The site on this target, a TY-Chap central domain-containing protein from Gordonia, poses a mixed chemical problem. Its strands offer aromatic and small polar side chains to pack against, while the surrounding loops are rich in acids, with a few basic residues among them. A 64-residue helical minibinder has to cover the greasy parts without stranding the charges. All the structures and effects on binding described here come from computation, and none has been measured.

Target sequence: MANVDAVKSKVQEFLVSNLNNVGLTKDGFTIRNGSAQIFVSVRQWGDKDTLVKFEVPVLFDVPRSPELYEYIAFHASDWVFGTIGLNASDEDPGKVVITLEHSLQGDYLDEPELMEAVRLLAQIGDKIDDELKSQFGGTRFHEDD

Starting binder: MDLIFKLFQAENLEELKKRFEELVEYAKEQIEKNPENSKEYEREAPKYRRGYEWQRYRLKKELQ

Backbone model:
């Protein structure tokens, strides 16, 4: 879509103007911050709108538990940016991935708004992966660096 | 070299599987050429699997 392509180009310009080592993905970009890896996708939303979506895989291989579900149910929205959630693991039904997700409307997005979201989600993702790992287990995206 | 990013560019599940298998074969070849590379492979292999799982999740989510 022409709008999606235009917004994707704008997002790329903003990211590369502010950050080093911006990676390309199928539908957008990825950035490392410490132990966290942030994914930014640009998508069509409805007939005429563009969505910029942020996804941070916070922890992999987290054992499922009632305590984890209760934590997510009550605390998913504790952060200023981003919502914590769970995704089932296809490879291990007893495990989940803890994620941090956020979305912005893309058609009117400017550089300060994009970069604020990126910085905050990167900081939150990197901080909470240690905190949640100590509570629930699992593995951060980058463990050996 | 951070080969994990080749996974994130895969367009579909079949391509993703192929790229992941190529990374595994590349690592095996590097170890055969120079056994000192085995330490690097042990460090990188778990991350390649996490990257593979993440891209697979993203591709499956698109199909919904």
């Amino acid at each position: 879509m022409a709008n999606v392509d235009a917004v994707k180009s704008k997002v790329q310009e903003f990211l590369v103007s502010n950050l080093n080592n911006v990676g390309l993905t199928k539908d957008g970009f990825t950035i490392r911050n410490g132990s966290a890896q942030i994914f930014v996708s640009v998508r069509q939303w409805g007939d005429k709108d563009t969505l910029v979506k942020f996804e941070v895989p916070v922890l992999f291989d987290v054992p499922r538990s009632p305590e984890l579900y209760e934590y997510i149910a009550f605390h998913a929205s504790d952060w200023v940016f981003g919502t914590i959630g769970l995704n089932a693991s296809d490879e291990d039904p007893g495990k989940v991935v803890i994620t941090l997700e956020h979305s912005l409307q893309g058609d009117y997005l400017d550089e300060p708004e994009l970069m604020e979201a990126v910085r905050l989600l990167a900081q939150i993702g990197d901080k909470i992966d240690d905190e949640l790992k100590s509570q629930f287990g699992g593995t951060r995206f980058h463990e050996d660096d | 070299m951070d080969l994990i990013f080749k996974l994130f560019q895969a367009e579909n599940l079949e391509e993703l599987k192929k790229r992941f298998e190529e990374l595994v074969e590349y690592a095996k070849e590097q170890i055969e050429k120079n056994p000192e590379n085995s330490k690097e492979y042990e460090r990188e292999a778990p991350k390649y699997r996490r990257g593979y799982e993440w891209q697979r999740y993203r591709l499956k989510k698109e199909l919904q």

The binder meets the target through its first and third helices. Each trial alters the reference, meaning the best design so far.

Trial 1 makes the replacements p.Met1Gln and p.Tyr57Ser, and incorporating them is predicted to boost affinity. Binder position 1 has no steady contact either way. Tyr57, on helix 3, packs and hydrogen-bonds with target Asn87, and serine gives this up. Binder Phe5 gains target Gly23, while binder Glu44 and Lys61 lose like-charge approaches to target Asp145 and Lys53, though Lys61 also loses its salt bridge to target Glu55. Perhaps the smaller side chain lets the helices settle better, but neither replacement is tested alone. Both enter the reference.

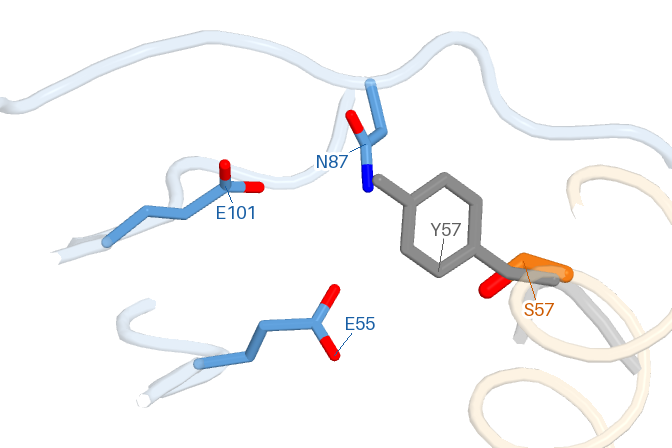
The p.Tyr57Ser replacement beside target Glu55, Asn87 and Glu101, with the old side chain gray, the new one orange and target residues blue. Here and below, any dashes link polar atoms that lie close in one sampled model; the text goes by what most predictions agree on, which may be fewer bonds.

When trial 2 puts p.Gln9Ile and p.Leu59Gln into the binder, predicted affinity holds. On helix 1, Ile9 trades a hydrogen bond to the backbone of target Leu24 for packing on that residue, and keeps target Thr25. On helix 3, Gln59 only grazes target Lys26, where leucine packs. The exchanges may roughly cancel, and the reference stands.

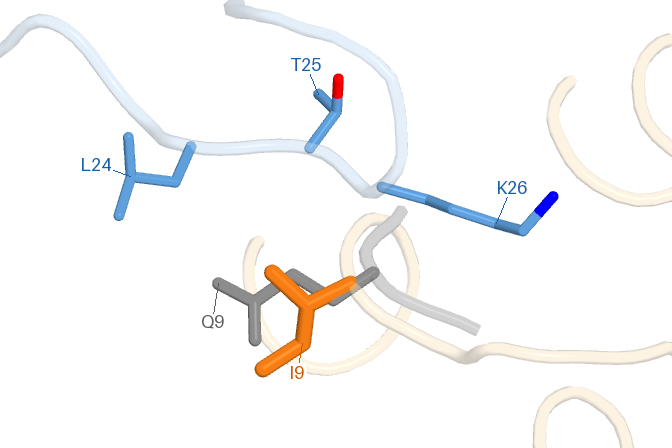
The p.Gln9Ile replacement beside target Leu24, Thr25 and Lys26.

Trial 3 introduces p.Phe5Tyr and p.Gln55Trp, and the modelled interaction gains strength over the reference. Binder Tyr5 keeps the ring's contacts with target Gly23 and Thr30, and adds packing and a hydrogen bond to target Gln37. On helix 3, Gln55 hardly reaches target Lys26, whereas Trp55 lies against Thr25, Lys26 and Phe39. A broad indole plausibly fills space that glutamine leaves open, although the pair must share the credit. Both are carried forward.

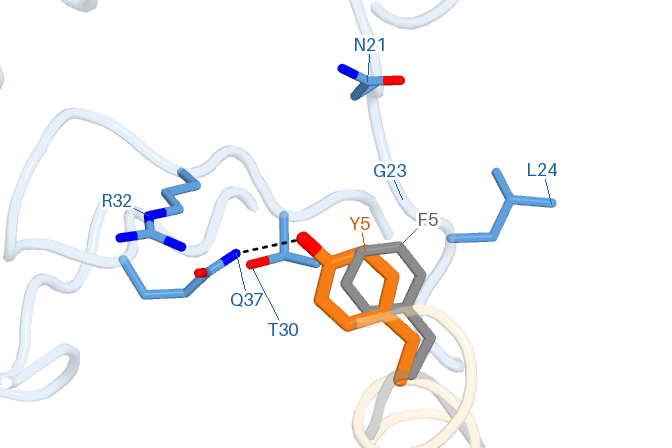
The p.Phe5Tyr replacement with target Asn21, Gly23, Leu24, Thr30, Arg32 and Gln37.

Carrying p.Tyr5Leu and p.Tyr52Leu in trial 4, the design is predicted to bind much like the reference. Leu5 retains only target Gly23, dropping Thr30 and Gln37, and Leu52 on helix 3 loses a faint touch on target Glu91. Tyr5's hydrogen bond thus looks dispensable, which hints that Trp55 matters more in the preceding gain. Neither leucine is kept.

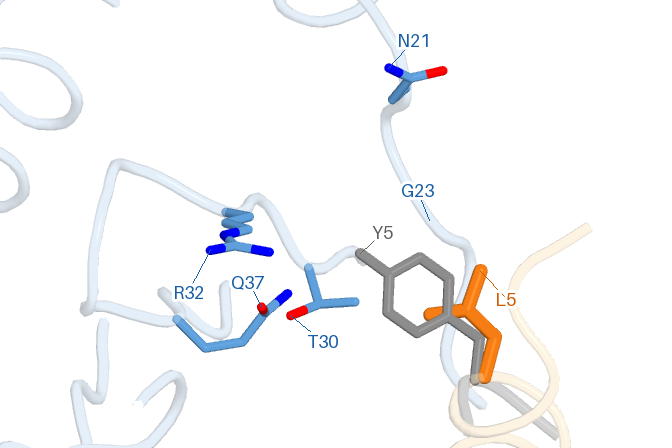
The p.Tyr5Leu replacement with target Asn21, Gly23, Thr30, Arg32 and Gln37.

Trial 5 brings p.Gln1Arg and p.Arg50Pro, and computed affinity afterwards is greatly reduced. In the reference, binder Gln1 has no steady partner, but Arg50 packs against target Phe60, Thr139 and Phe141 and hydrogen-bonds to the backbone of Arg140 and Phe141. The variant cannot be placed on the target with confidence, so its contacts are unknown. Proline is the likelier cause, since it removes that long side chain and tends to disrupt a helix from within. The reference is retained.

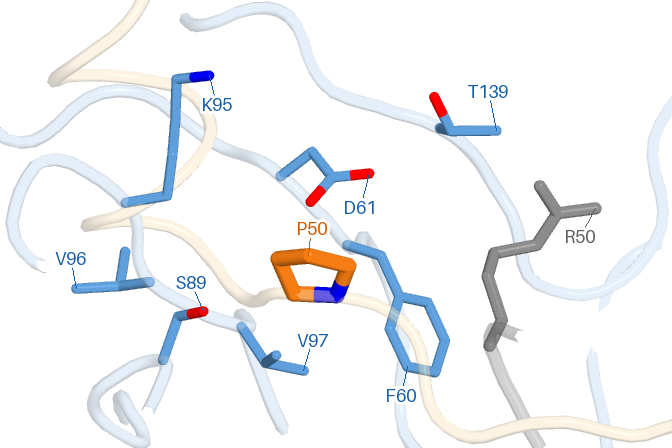
The p.Arg50Pro variant laid onto the earlier design's pose, near target Phe60, Asp61, Ser89, Lys95, Val96, Val97 and Thr139.

Trial 6, with p.Glu11Ile and p.Glu53Leu, gives no predicted change from the reference. In the loop after helix 1, Ile11 rests on target Lys26 as glutamate does. On helix 3, Leu53 removes an acid close to target Asp61 and Glu91 and packs on the latter, but forfeits a hydrogen bond to target Ser89. Binder Arg56 also loses its salt bridge to Glu91, so any relief from repulsion may be offset. Neither replacement is adopted.

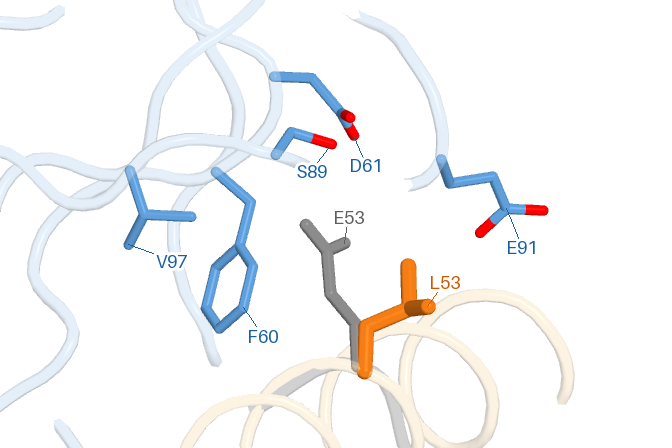
The p.Glu53Leu replacement among target Phe60, Asp61, Ser89, Glu91 and Val97.

Incorporating p.Tyr5Leu and p.Arg56Lys in trial 7 is not expected to alter affinity. Leu5 again touches only target Gly23. Lys56, on helix 3, preserves arginine's salt bridge to target Glu91 without its packing, suggesting that either base serves here. Binder Lys47 picks up target His142 and Asp145 but also nears the like charge of target Arg32. The reference stays.

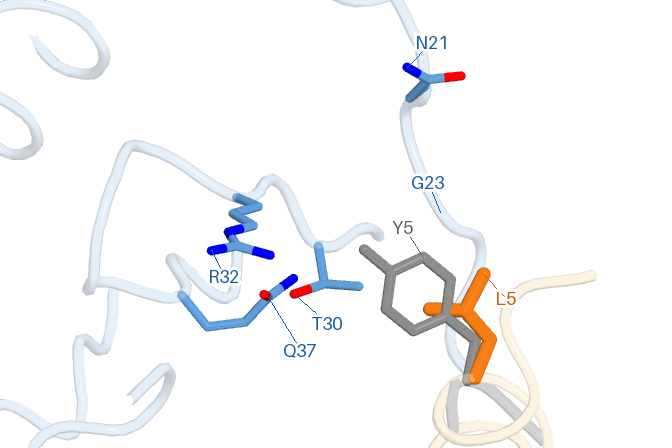
The p.Tyr5Leu replacement shown against target Asn21, Gly23, Thr30, Arg32 and Gln37.

When p.Arg56Ile and p.Glu62Phe go into the binder in trial 8, predicted affinity falls. Ile56 packs on target Asp90 but cannot pair with Glu91. Phe62, near the end of helix 3, leans on target Arg43 and abandons the salt bridge to target Lys26, which also loses binder Trp55 and Leu59. Putting hydrophobic groups in place of charge partners probably costs more than the new packing returns, though the blame cannot be divided. Both are dropped.

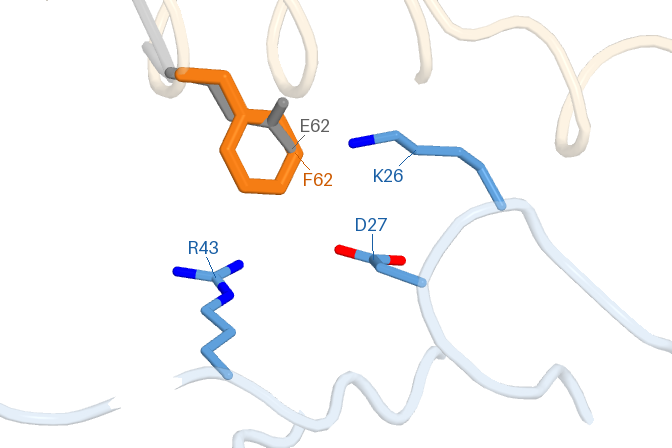
The p.Glu62Phe replacement near target Lys26, Asp27 and Arg43.

Trial 9 pairs p.Glu11Pro with p.Lys61Arg, and the modelled interaction keeps the strength of the reference. Pro11 still packs on target Lys26, its loop position presumably accommodating the ring. On helix 3, Arg61 exchanges lysine's hydrogen bond to target Asn87 for a salt bridge to target Glu55. Binder Gln9 regains target Leu24 and Thr25 while Trp55 and Leu59 slip off Lys26. The reference is unchanged.

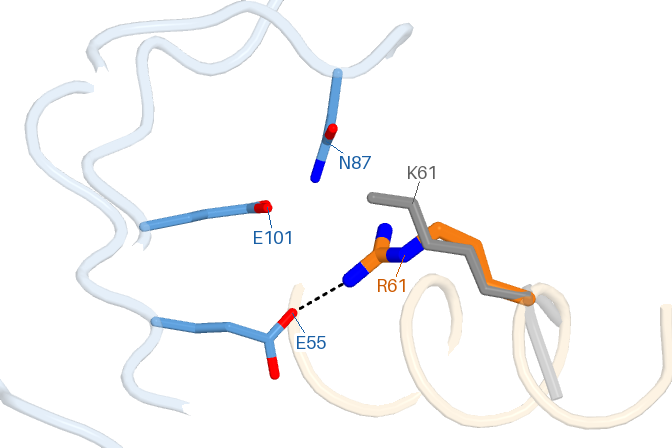
The p.Lys61Arg replacement with target Glu55, Asn87 and Glu101.

With p.Glu11Tyr and p.Arg58Lys, the trial 10 binder is probably no different from the reference in predicted strength. Tyr11 is another side chain able to lie on target Lys26. Arg58, on helix 3, bridges target Asp27 and Glu55 while sitting near target Arg43. Lysine keeps the Asp27 pairing and the awkward neighbour but loses Glu55, apparently at little cost. Neither goes forward.

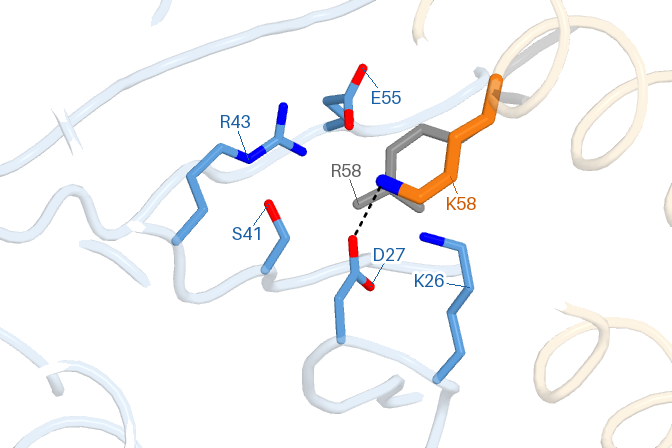
The p.Arg58Lys replacement amid target Lys26, Asp27, Ser41, Arg43 and Glu55.

Trial 11 makes p.Leu3Pro and p.Ala45Ile, and predicted affinity improves. Neither position, in helices 1 and 3 respectively, contacts the target steadily before or after. Binder Arg43 gains a salt bridge to target Asp145, while binder Lys47 and Trp55 lose packing on target Phe141 and Lys26. These shifts do not really explain the result. Proline is often tolerated in a helix's first turn, and isoleucine might firm up the binder's own packing, but that is conjecture. Both join the reference.

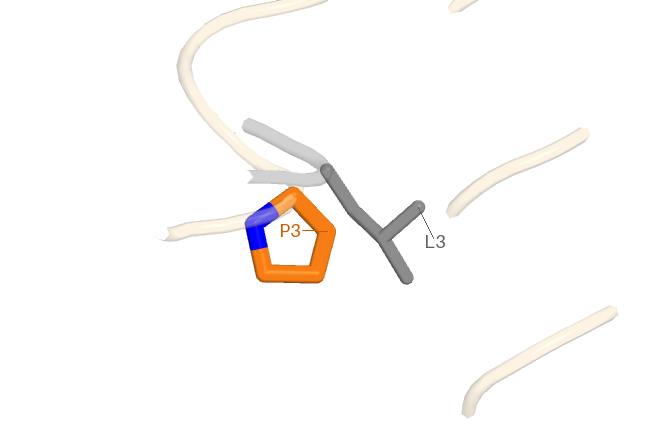
The p.Leu3Pro replacement, with no target residue close enough to be drawn.

Trial 12, combining p.Phe8Leu and p.Glu11Asp, is a predicted regression from the reference. Binder Phe8, on helix 1, packs against target Thr25 and Phe39 and makes a backbone-to-backbone hydrogen bond with target Lys26. Leu8 keeps only Phe39. Asp11 swaps packing on Lys26 for a hydrogen bond involving backbone, and binder Tyr5 loses its packing on target Gln37. Given how tolerant position 11 has been, the lost ring is the stronger suspect. The variant is set aside.

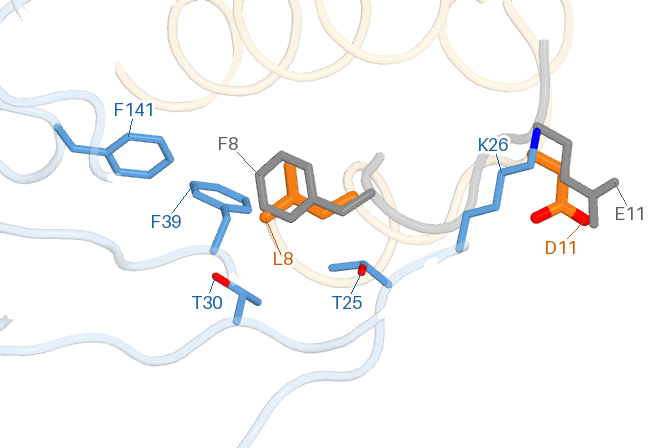
The p.Phe8Leu and p.Glu11Asp replacements with target Thr25, Lys26, Thr30, Phe39 and Phe141.

Incorporating p.Phe8Leu with p.Tyr52Leu in trial 13 is expected to reduce affinity. Leu8 again holds only target Phe39, while Leu52 brushes target Glu91 much as tyrosine does. Binder Tyr5 loses packing on target Gln37, and binder Arg43 its bridge to target Asp145. Since Leu52 belongs to a neutral pair in trial 4, the evidence again points toward position 8. The reference remains.

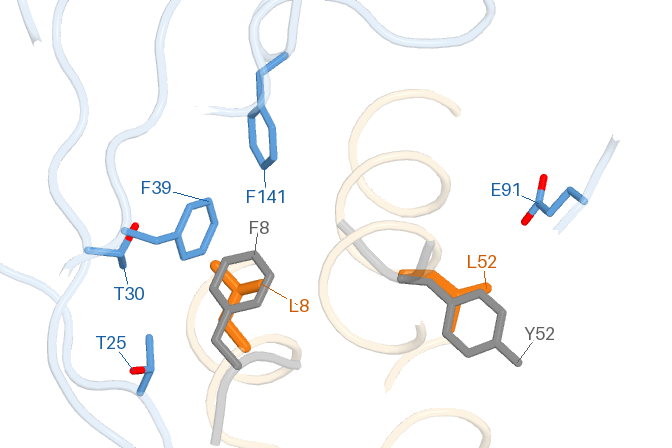
The p.Phe8Leu and p.Tyr52Leu replacements with target Thr25, Thr30, Phe39, Glu91 and Phe141.

When trial 14 installs p.Glu11Gln and p.Arg50Lys, computed affinity holds. Gln11 keeps the packing on target Lys26. Lys50 reproduces arginine's hydrogen bonds to the backbone of target Arg140 and Phe141, packs on target Phe60 and Phe141, and hydrogen-bonds to Thr139. Unlike proline, lysine suits a helix and offers a long stalk with a donor at its tip, which may be all this position needs. The reference keeps its arginine and glutamate.

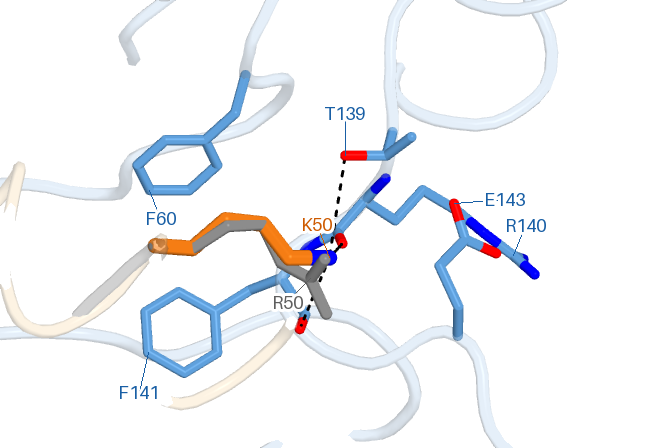
The p.Arg50Lys replacement beside target Phe60, Thr139, Arg140, Phe141 and Glu143.

Trial 15 combines p.Glu11Tyr with p.Arg58Glu, and the modelled interaction is about as strong as the reference's. Tyr11 again rests on target Lys26. Glu58 loses the bridges to target Asp27 and Glu55 and sits close to the latter's like charge, but now pairs with target Arg43. Binder Lys61 takes over Glu55, and Trp55 regains Lys26. This mixed patch seems to offer a partner to either charge. Neither replacement is retained.

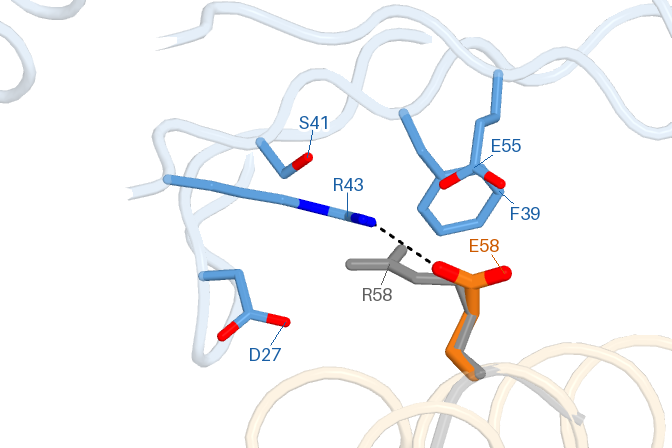
The p.Arg58Glu replacement among target Asp27, Phe39, Ser41, Arg43 and Glu55.

Carrying p.Arg43Ile and p.Lys47Leu on helix 3, the trial 16 design is predicted to bind no differently from the reference. Ile43 gives up the salt bridge to target Asp145 and packs on Asp144. Leu47 settles against target Phe141 and His142, which lysine only skims. Along the target's tail, packing can apparently stand in for a charge pair. The reference is left as it is.

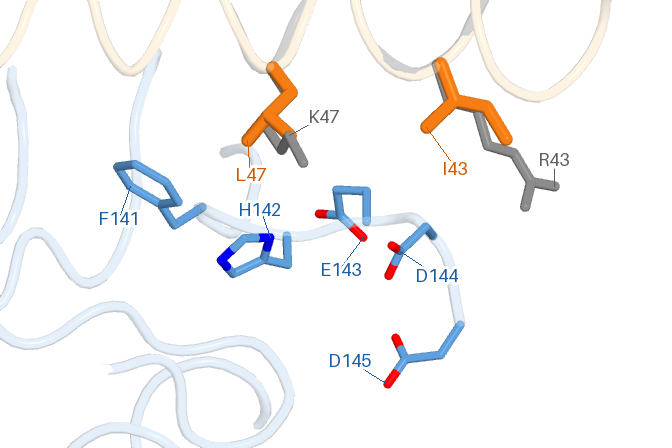
The p.Arg43Ile and p.Lys47Leu replacements along target Phe141, His142, Glu143, Asp144 and Asp145.

Trial 17 makes p.Tyr5Asn and p.Phe8Leu, and predicted affinity is reduced. Binder Asn5 loses target Gln37 and makes only glancing contact with Gly23, Leu24 and Thr30. This time Leu8 keeps phenylalanine's contacts and adds target Thr30, so lost partners at position 8 cannot explain the drop. Leucine may fill the space less well than a flat ring, or the small polar Asn5 may be responsible. Neither is kept.

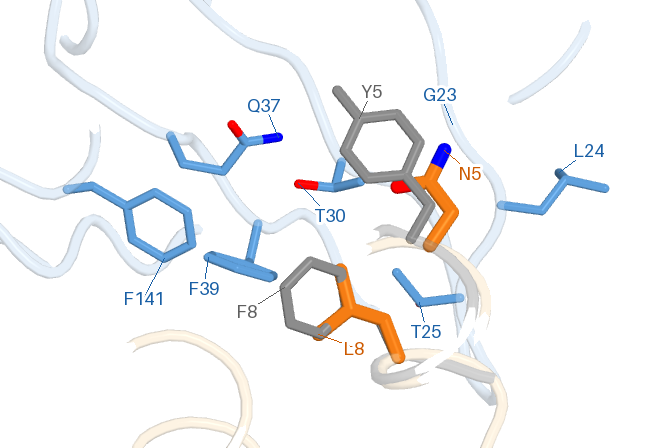
The p.Phe8Leu and p.Tyr5Asn replacements with target Gly23, Leu24, Thr25, Thr30, Gln37, Phe39 and Phe141.

The best design overall is that of trial 11, carrying p.Met1Gln, p.Leu3Pro, p.Phe5Tyr, p.Ala45Ile, p.Gln55Trp and p.Tyr57Ser. It is predicted to bind far better than the start, through a confidently modelled interface.

Final binder: QDPIYKLFQAENLEELKKRFEELVEYAKEQIEKNPENSKEYEREIPKYRRGYEWWRSRLKKELQ

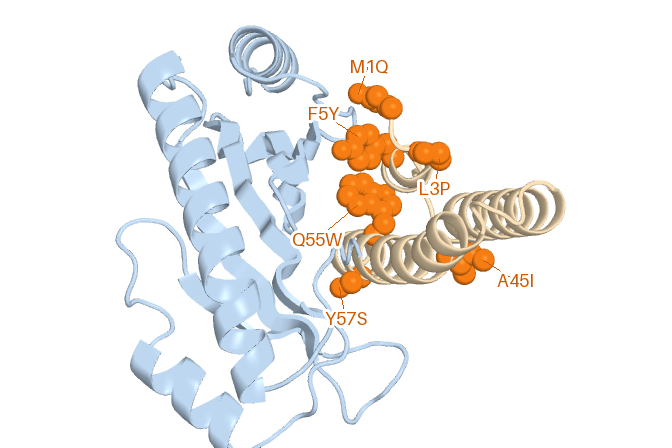
The whole final complex, with the target pale blue, the binder pale orange and the side chains that differ from the start as orange spheres.

For this target, the predictions favor a cluster of binder aromatics around target Phe39. Phe8 and Trp55 cover it together with Thr25, while Trp54, never varied, also reaches target Glu55, Pro57, Phe60 and Thr99. Binder position 5 accepts tyrosine or leucine against target Gly23, and position 57 does well as serine. Position 50 favors arginine or lysine, reaching across target Phe60 to the backbone of Arg140 and Phe141.

At the rim, the predictions favor a base at binder position 56 for target Glu91 and an acid at 62 for target Lys26, though the evidence for the two is intertwined. Binder positions 11 and 58 leave considerable freedom. The things to avoid are proline at 50, hydrophobic residues at both 56 and 62, and leucine at 8, which accompanies a predicted loss in every pairing tried.